# Antibody edits against a PadR family regulator

The target is a PadR family transcriptional regulator from Mogibacterium.

Target sequence: MKNDKLSGNTEMLVLNLLNEKDMYGYEIIATLRQRSENVFDLKTGTLYPLLHQLEKKKYLKAYEQEVGGKRRKYYSITALGRAFVKEKELQWKVYMKAVNQVIDGK

Starting antibody Fv, numbered sequentially along each chain: VH: QVQLVQSGAEVKKPGSSVKVSCKTSGGTDTEYEINWVRQAPGQGPEWMGRVDPNDGDTNYAQKFQGRITITADKSTSTAYMELSSLTSEDTAIYYCAREDLGWGWGILDYWGQGTLVTVSS VL: QSVLTQPPSASGTPGQRVTISCSGSSSNIGDYYVNWYQHLPGTAPKLLMSSDDKRPSGVPARFSGSKSGTSASLAISGLRSEDEADYYCASIDDDDVGLVFGGGTKLTVL

Folding the sequences together gives this model.
Amino acid sequence: MKNDKLSGNTEMLVLNLLNEKDMYGYEIIATLRQRSENVFDLKTGTLYPLLHQLEKKKYLKAYEQEVGGKRRKYYSITALGRAFVKEKELQWKVYMKAVNQVIDGK
Amino acid sequence: QVQLVQSGAEVKKPGSSVKVSCKTSGGTDTEYEINWVRQAPGQGPEWMGRVDPNDGDTNYAQKFQGRITITADKSTSTAYMELSSLTSEDTAIYYCAREDLGWGWGILDYWGQGTLVTVSS
Amino acid sequence: QSVLTQPPSASGTPGQRVTISCSGSSSNIGDYYVNWYQHLPGTAPKLLMSSDDKRPSGVPARFSGSKSGTSASLAISGLRSEDEADYYCASIDDDDVGLVFGGGTKLTVL
Repeated sequence: MKNDKLSGNTEMLVLNLLNEKDMYGYEIIATLRQRSENVFDLKTGTLYPLLHQLEKKKYLKAYEQEVGGKRRKYYSITALGRAFVKEKELQWKVYMKAVNQVIDGK
Repeated sequence: QVQLVQSGAEVKKPGSSVKVSCKTSGGTDTEYEINWVRQAPGQGPEWMGRVDPNDGDTNYAQKFQGRITITADKSTSTAYMELSSLTSEDTAIYYCAREDLGWGWGILDYWGQGTLVTVSS
Repeated sequence: QSVLTQPPSASGTPGQRVTISCSGSSSNIGDYYVNWYQHLPGTAPKLLMSSDDKRPSGVPARFSGSKSGTSASLAISGLRSEDEADYYCASIDDDDVGLVFGGGTKLTVL
């Protein structure tokens, strides 16, 4: 079951995928869906505004590259984006620990 | 070469529905969406909505919510747009257009030839 | 009313340079790329310019695009009679995550 805290960290998940390699928008959707076993099923109407906002925040940059005779727009995480991901993952780990302490009781 | 071929012109009465087809051929890509745009006489183009043929996900312009249904049949590479409760203000040329998801958002790289829908009593 | 504003007409003589403007807002052109479409009567519309200033394969070099702030411009140099067409700008708008278009500019080659 998703919670609001996890849904609010979609930026972290998308940027984390881009840490592995540069991807174009639909590739991000497909990779996130596969990696999460369909738990995270972003639609184009959600992903592309998010990518635009991340580009404006300078967490990623876009470039065009021709692959197989077809031009594609790839996204590449920046140094600022990598720093953001590290900070968000730390915050997530702290949050997970706190939640687990409550669930485990005592 | 990618080509979008639409169904033929239609004459409809007010209150009825119309369903326009759009067949994509000549390409091997599965990473595109089909958009529908109409243009009424003396007016600029108006975006109506889109569909992802891979999973049927849709987005509709607010103006058409409740009257429009866009579908896709991946096995025949054909998308459909159905508009209900027609009025004379729906008389327009209806276009389908391909959005290449590898390019990014909002680029319609190939268009169909257009389908004239005339609504008259 | 069209969300993006274009002059309804433009004209020029063969060999001239003509520009077509497209005016929007921060919710569209200010934040998103502008694309241009050419529509010759009796044919399907054609992608003419993408991503503000990128020319798709097969489009002559005499077509160019630019953007500044919330306005965009399509320029046609060395005007030819076959350039007589309707020209539309388009962009994404923050509402409903959909496309918005200009009202179109009818270019006449005199």

All structures and binding outcomes here are computed predictions, with no affinity measurements behind them.

## CDR-H3 and CDR-L1

The first variant combines VH L101I and VH W105F, and computed binding goes down. In the starting design, our initial reference, VH L101 packs against target Y26, T44 and Y48, with a backbone hydrogen bond to Y48. VH W105 lies against target Y48 and P49. The variant cannot be placed reliably on the target, so its contacts are unknown, and neither edit can be blamed alone.

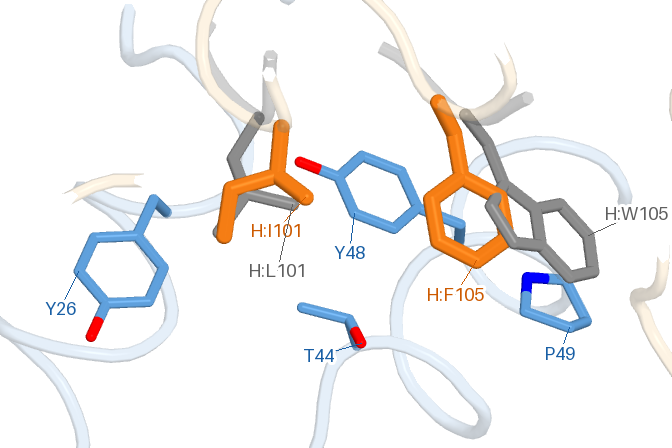
VH L101I and W105F near target Y26, T44, Y48 and P49, with old side chains gray, new ones orange and target residues blue. Throughout, dashed lines are the polar contacts of just the one model drawn; some don't hold up in repeat predictions, and the text doesn't count them.

Pairing VH G102A with VL Y32E is predicted to weaken binding. In the reference, VH G102 makes a backbone-to-backbone hydrogen bond with target K73, and VL Y32 rests against target H52. Alanine restricts the backbone and glutamate removes an aromatic surface. Either could matter, but the model offers no dependable arrangement to inspect.

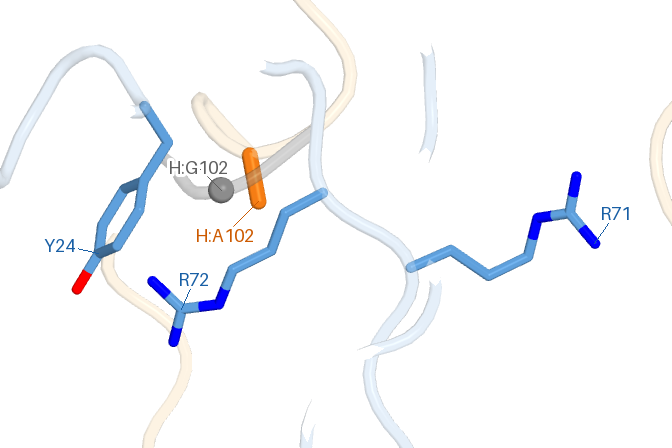
VH G102A with target Y24, R71 and R72.

## CDR-H2 and target Y26

With VH D52N and VH N54D together, the modelled interaction gets stronger. The pair moves a negative charge along the loop. VH 52 only grazes target Y26 before and after, while VH 54 keeps its hydrogen bond to that tyrosine. A carboxylate may be the better acceptor for the tyrosine hydroxyl, though this variant cannot separate the edits. Both carry forward into the new reference.

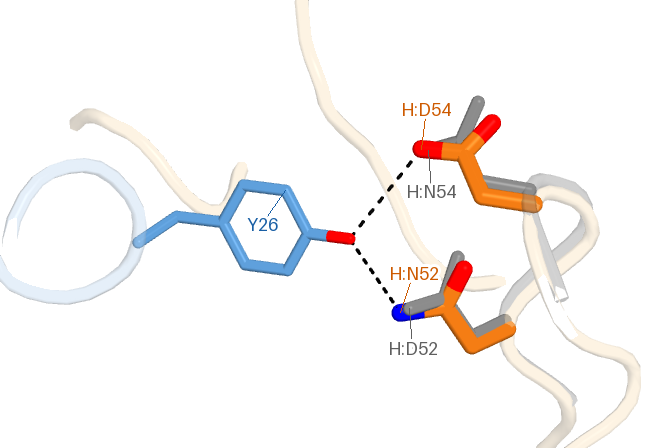
VH D52N and N54D beside target Y26.

VH P53M is predicted to bind far better and becomes the reference. Neither proline nor methionine makes lasting contact with the target, but neighbouring VH D54 now packs against target Y26. The effect is probably indirect: removing proline's backbone constraint may let the loop settle against the ring.

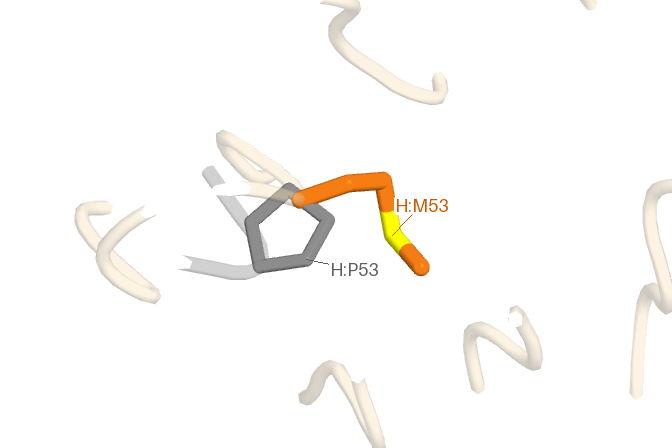
VH P53M, with no target residue close enough to be drawn.

Computed binding drops sharply with VH N52E and VH D54N, so the reference stays. VH N52 only brushes target Y26 and T44, whereas the longer glutamate packs and hydrogen-bonds with Y26. At VH 54, asparagine keeps the hydrogen bond to Y26 but loses the packing. This region may prefer its acid at position 54, although the edits are again confounded.

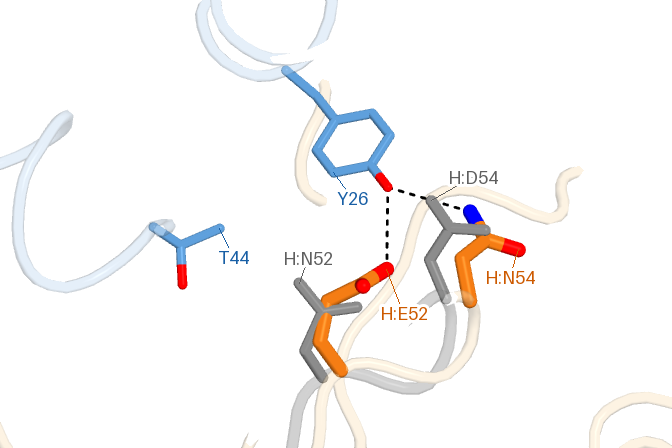
VH N52E and D54N with target Y26 and T44.

## CDR-H3 and CDR-H2 around target Y26

On its own, VH L101I is predicted to weaken binding and is set aside. Isoleucine retains leucine's contacts with target Y26 and Y48 but no longer packs on T44. VH W105 picks up target T44 and G45 while losing H52, and VH D55 loses its salt bridge to target R33. Branching closer to the backbone seems to fit less well, even with hydrophobicity preserved.

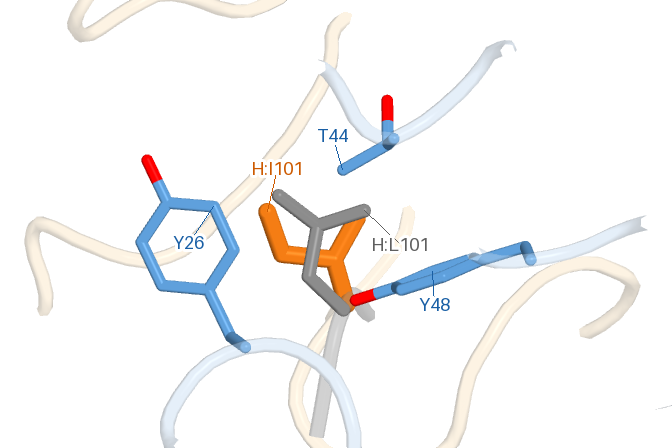
VH L101I among target Y26, T44 and Y48.

The modelled interaction gets much weaker with VH D55P, which is discarded. The aspartate forms salt bridges with target R33 and K43, while proline only skims Y26 and R33. VH D54 also trades its side-chain hydrogen bond and packing on target Y26 for a backbone bond. VH D57 pairs with target R33 instead, but comes near the like-charged target D41. Lost charge pairing and a constrained loop probably both contribute.

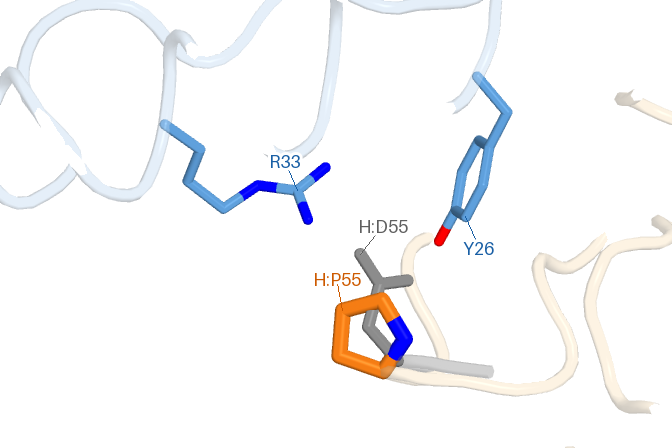
VH D55P near target Y26 and R33, with the old binder laid onto the new pose.

VH D54F is predicted to bind far worse than the reference. Aspartate both hydrogen-bonds and packs with target Y26. Phenylalanine might in principle stack on a tyrosine, yet here it hardly reaches the ring, and VH E31 stops packing against target Y24. A bulky nonpolar side chain appears poorly suited to this spot.

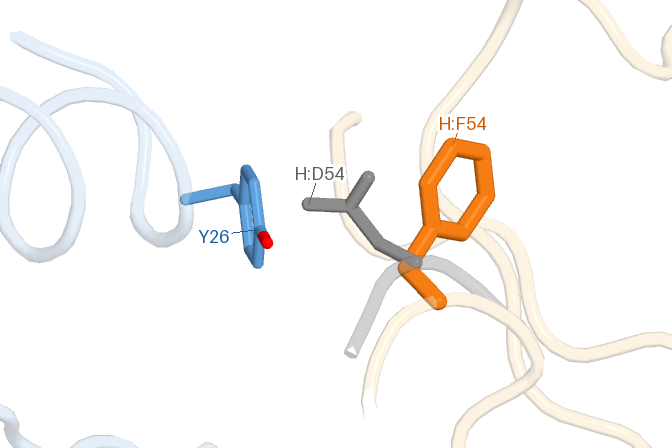
VH D54F beside target Y26.

For VH D54R, computed binding goes down steeply. Arginine gives up the contacts with target Y26 and forms a salt bridge with target D41, but it also presses against R33 and lies near K43, both positive target residues. The binder shifts, separating VH E31 from target Y24 and breaking the salt bridge between VH D29 and target K70. Reversing the charge seems to cost more than the new pairing returns.

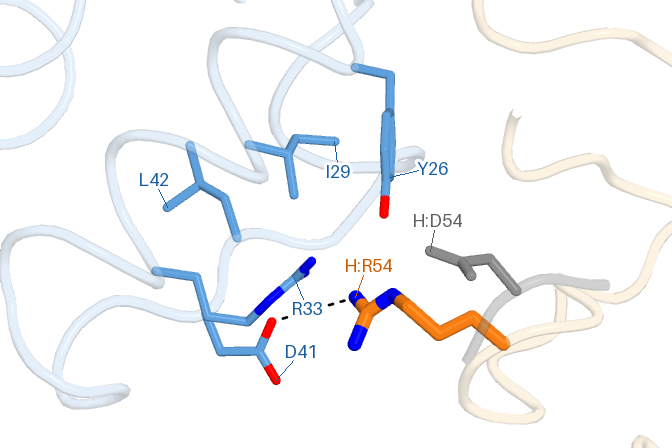
VH D54R with target Y26, R33 and D41.

## The patches at target Y24 and Y26

VH G102E is predicted to weaken binding greatly. Glutamate keeps glycine's backbone bond to target K73, adds packing on Y24 and R72, and forms a salt bridge with R72. However, VH E31 loses its hydrogen bond and packing with target Y24, and VH D54 loses its packing on target Y26. The added side chain plausibly intrudes on a patch that VH E31 already serves.

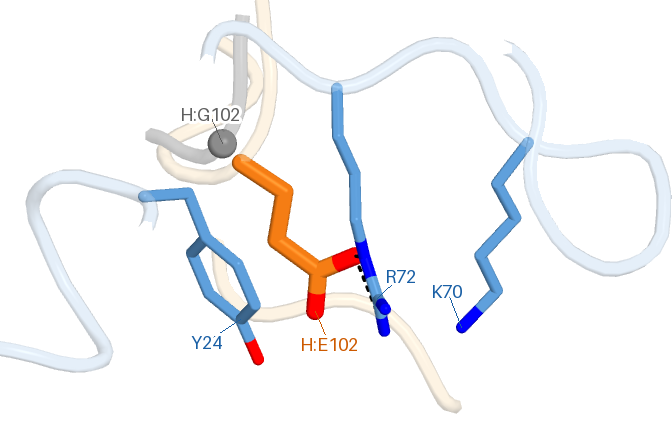
VH G102E with target Y24, K70 and R72.

With VH D54I, the modelled interaction gets weaker. Isoleucine still packs against target Y26, and VH D29 gains packing on target K70. A hydrocarbon side chain cannot reproduce aspartate's hydrogen bond, which suggests that touching the tyrosine is not enough.

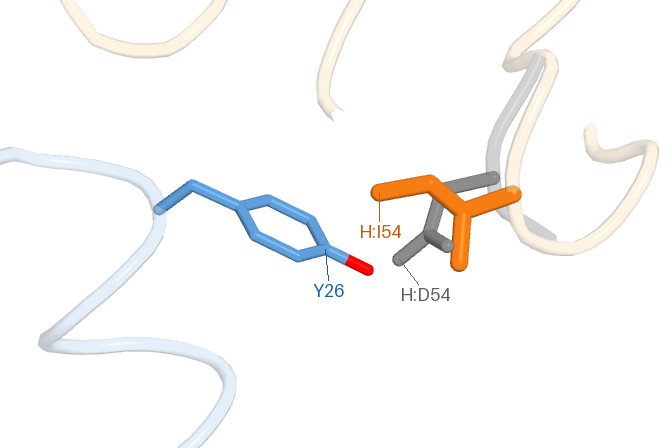
VH D54I beside target Y26.

The CDR-H1 edit VH E31D sends computed binding far down. Glutamate hydrogen-bonds to target Y24 and packs against both Y24 and Y26, whereas aspartate keeps only the Y26 packing. VH W105 also leaves target H52. Since the charge is unchanged, the likely problem is reach: aspartate is a methylene shorter.

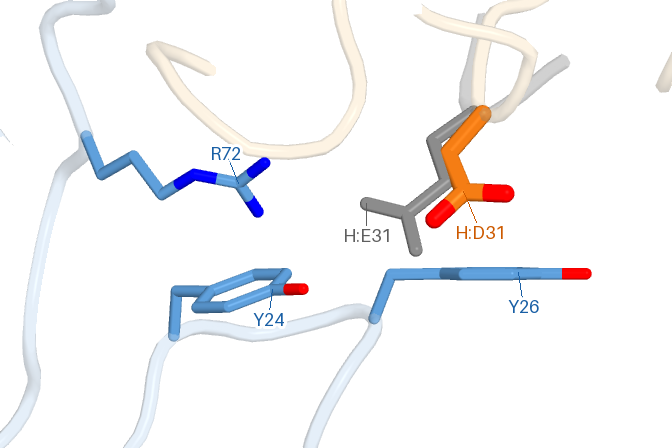
VH E31D with target Y24, Y26 and R72.

VH D54V is predicted to bind much worse. Like isoleucine, valine packs on target Y26 without aspartate's hydrogen bond. VH E31 also loses packing on target Y24, and VH W105 on target H52. A new hydrogen bond from VL S51 to target E64 apparently does not compensate, and these secondary losses may explain why valine fares worse than isoleucine.

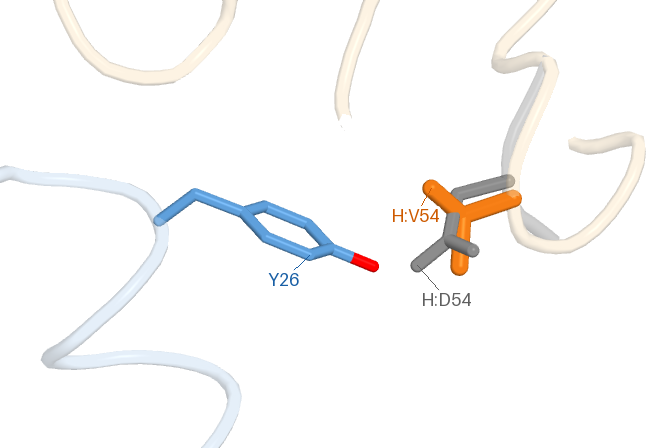
VH D54V beside target Y26.

## CDR-H3 and CDR-L3

The modelled interaction becomes far weaker with VH L101Q. Leucine lies against target Y26, T44 and Y48, while the glutamine variant has no trustworthy bound structure. A polar amide is probably a poor match for this largely aromatic surface. Taken with the isoleucine result, this suggests that both shape and nonpolar character matter.

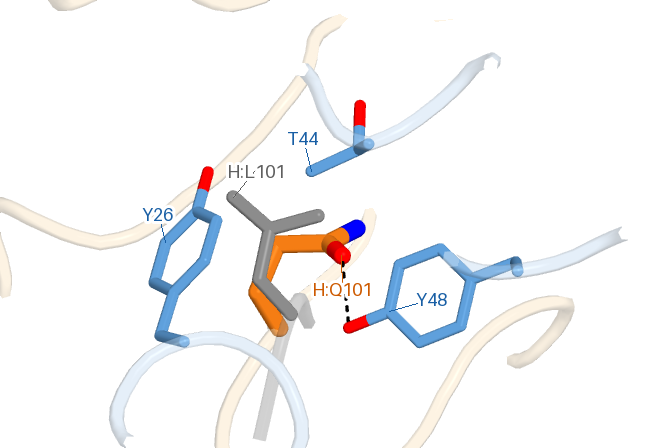
VH L101Q near target Y26, T44 and Y48.

VH G102Y is predicted to weaken binding substantially, leaving the reference unchanged. Tyrosine preserves the backbone bond to target K73 and adds packing on Y24 and R72, but VH E31 again loses its packing on target Y24. An acidic and an aromatic side chain thus cause a similar disturbance, pointing to limited room or a need for glycine's flexibility.

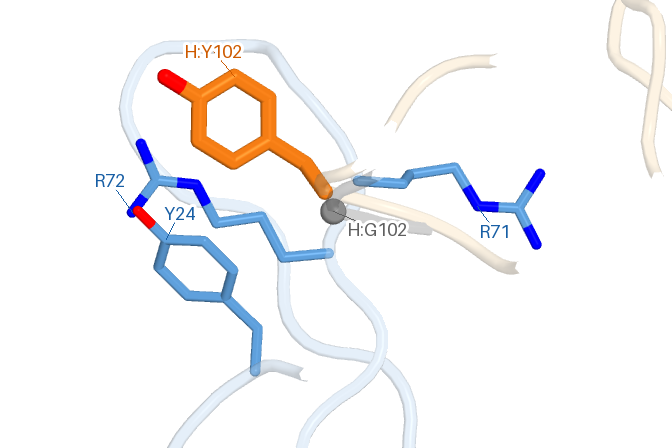
VH G102Y with target Y24, R71 and R72.

With VL D93G in CDR-L3, computed binding goes up, and the edit is kept. Neither aspartate nor glycine has a persistent target contact, but nearby VL D96 now packs against target P49. Glycine may free the loop to approach the target, or removing a charge may ease repulsion in this acidic stretch. The contacts do not settle which.

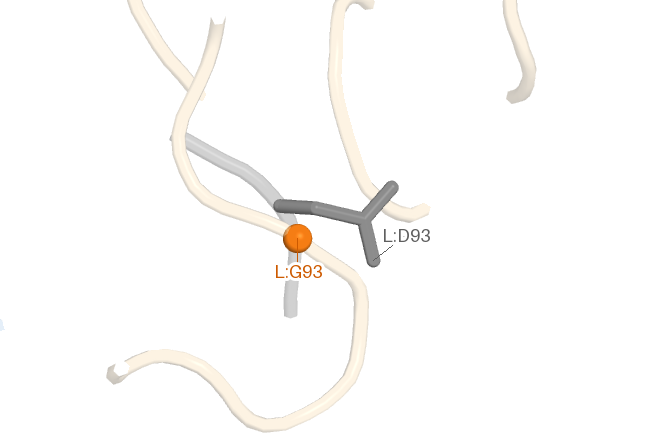
VL D93G, with no target residue near enough to be drawn.

## What the target wants from a binder

The best design carries VH D52N, P53M and N54D together with VL D93G. It is predicted to bind far better than the starting design, and its interface is modelled with confidence.

Final sequence: VH: QVQLVQSGAEVKKPGSSVKVSCKTSGGTDTEYEINWVRQAPGQGPEWMGRVNMDDGDTNYAQKFQGRITITADKSTSTAYMELSSLTSEDTAIYYCAREDLGWGWGILDYWGQGTLVTVSS VL: QSVLTQPPSASGTPGQRVTISCSGSSSNIGDYYVNWYQHLPGTAPKLLMSSDDKRPSGVPARFSGSKSGTSASLAISGLRSEDEADYYCASIGDDDVGLVFGGGTKLTVL

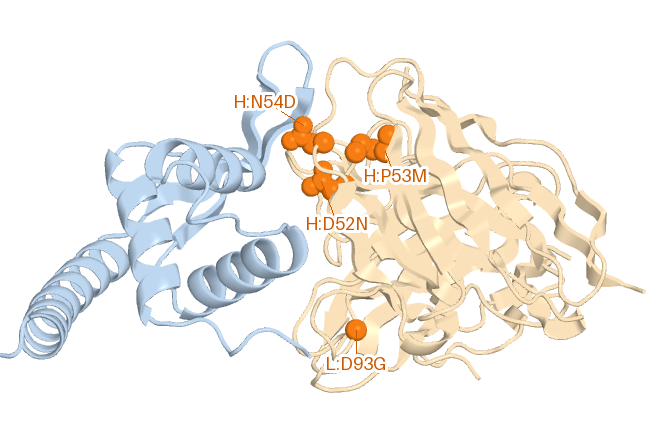
The whole final complex, with the target pale blue, the binder pale orange and side chains that differ from the start as orange spheres.

The predictions favor precisely sized partners for the target's tyrosines. VH 31 wants glutamate, long enough to hydrogen-bond with target Y24. VH 54 wants aspartate, supported by VH N52, at target Y26. VH 101 wants leucine against target Y26, T44 and Y48. Beside these, an acid at VH 55 suits target R33 and K43, and glycine at VH 102 bonds to the target K73 backbone without crowding its neighbours.

VH D29, E33, W103 and W105 and VL D31 and Y32 also contribute contacts, but none is tested alone. Away from direct contact, the predictions favor methionine at VH 53 and glycine at VL 93, perhaps through loop shape.

They disfavor nonpolar or positive side chains at VH 54, proline at VH 55, a shorter acid at VH 31, isoleucine or glutamine at VH 101, and added bulk at VH 102. A new contact is best judged alongside the contacts it displaces.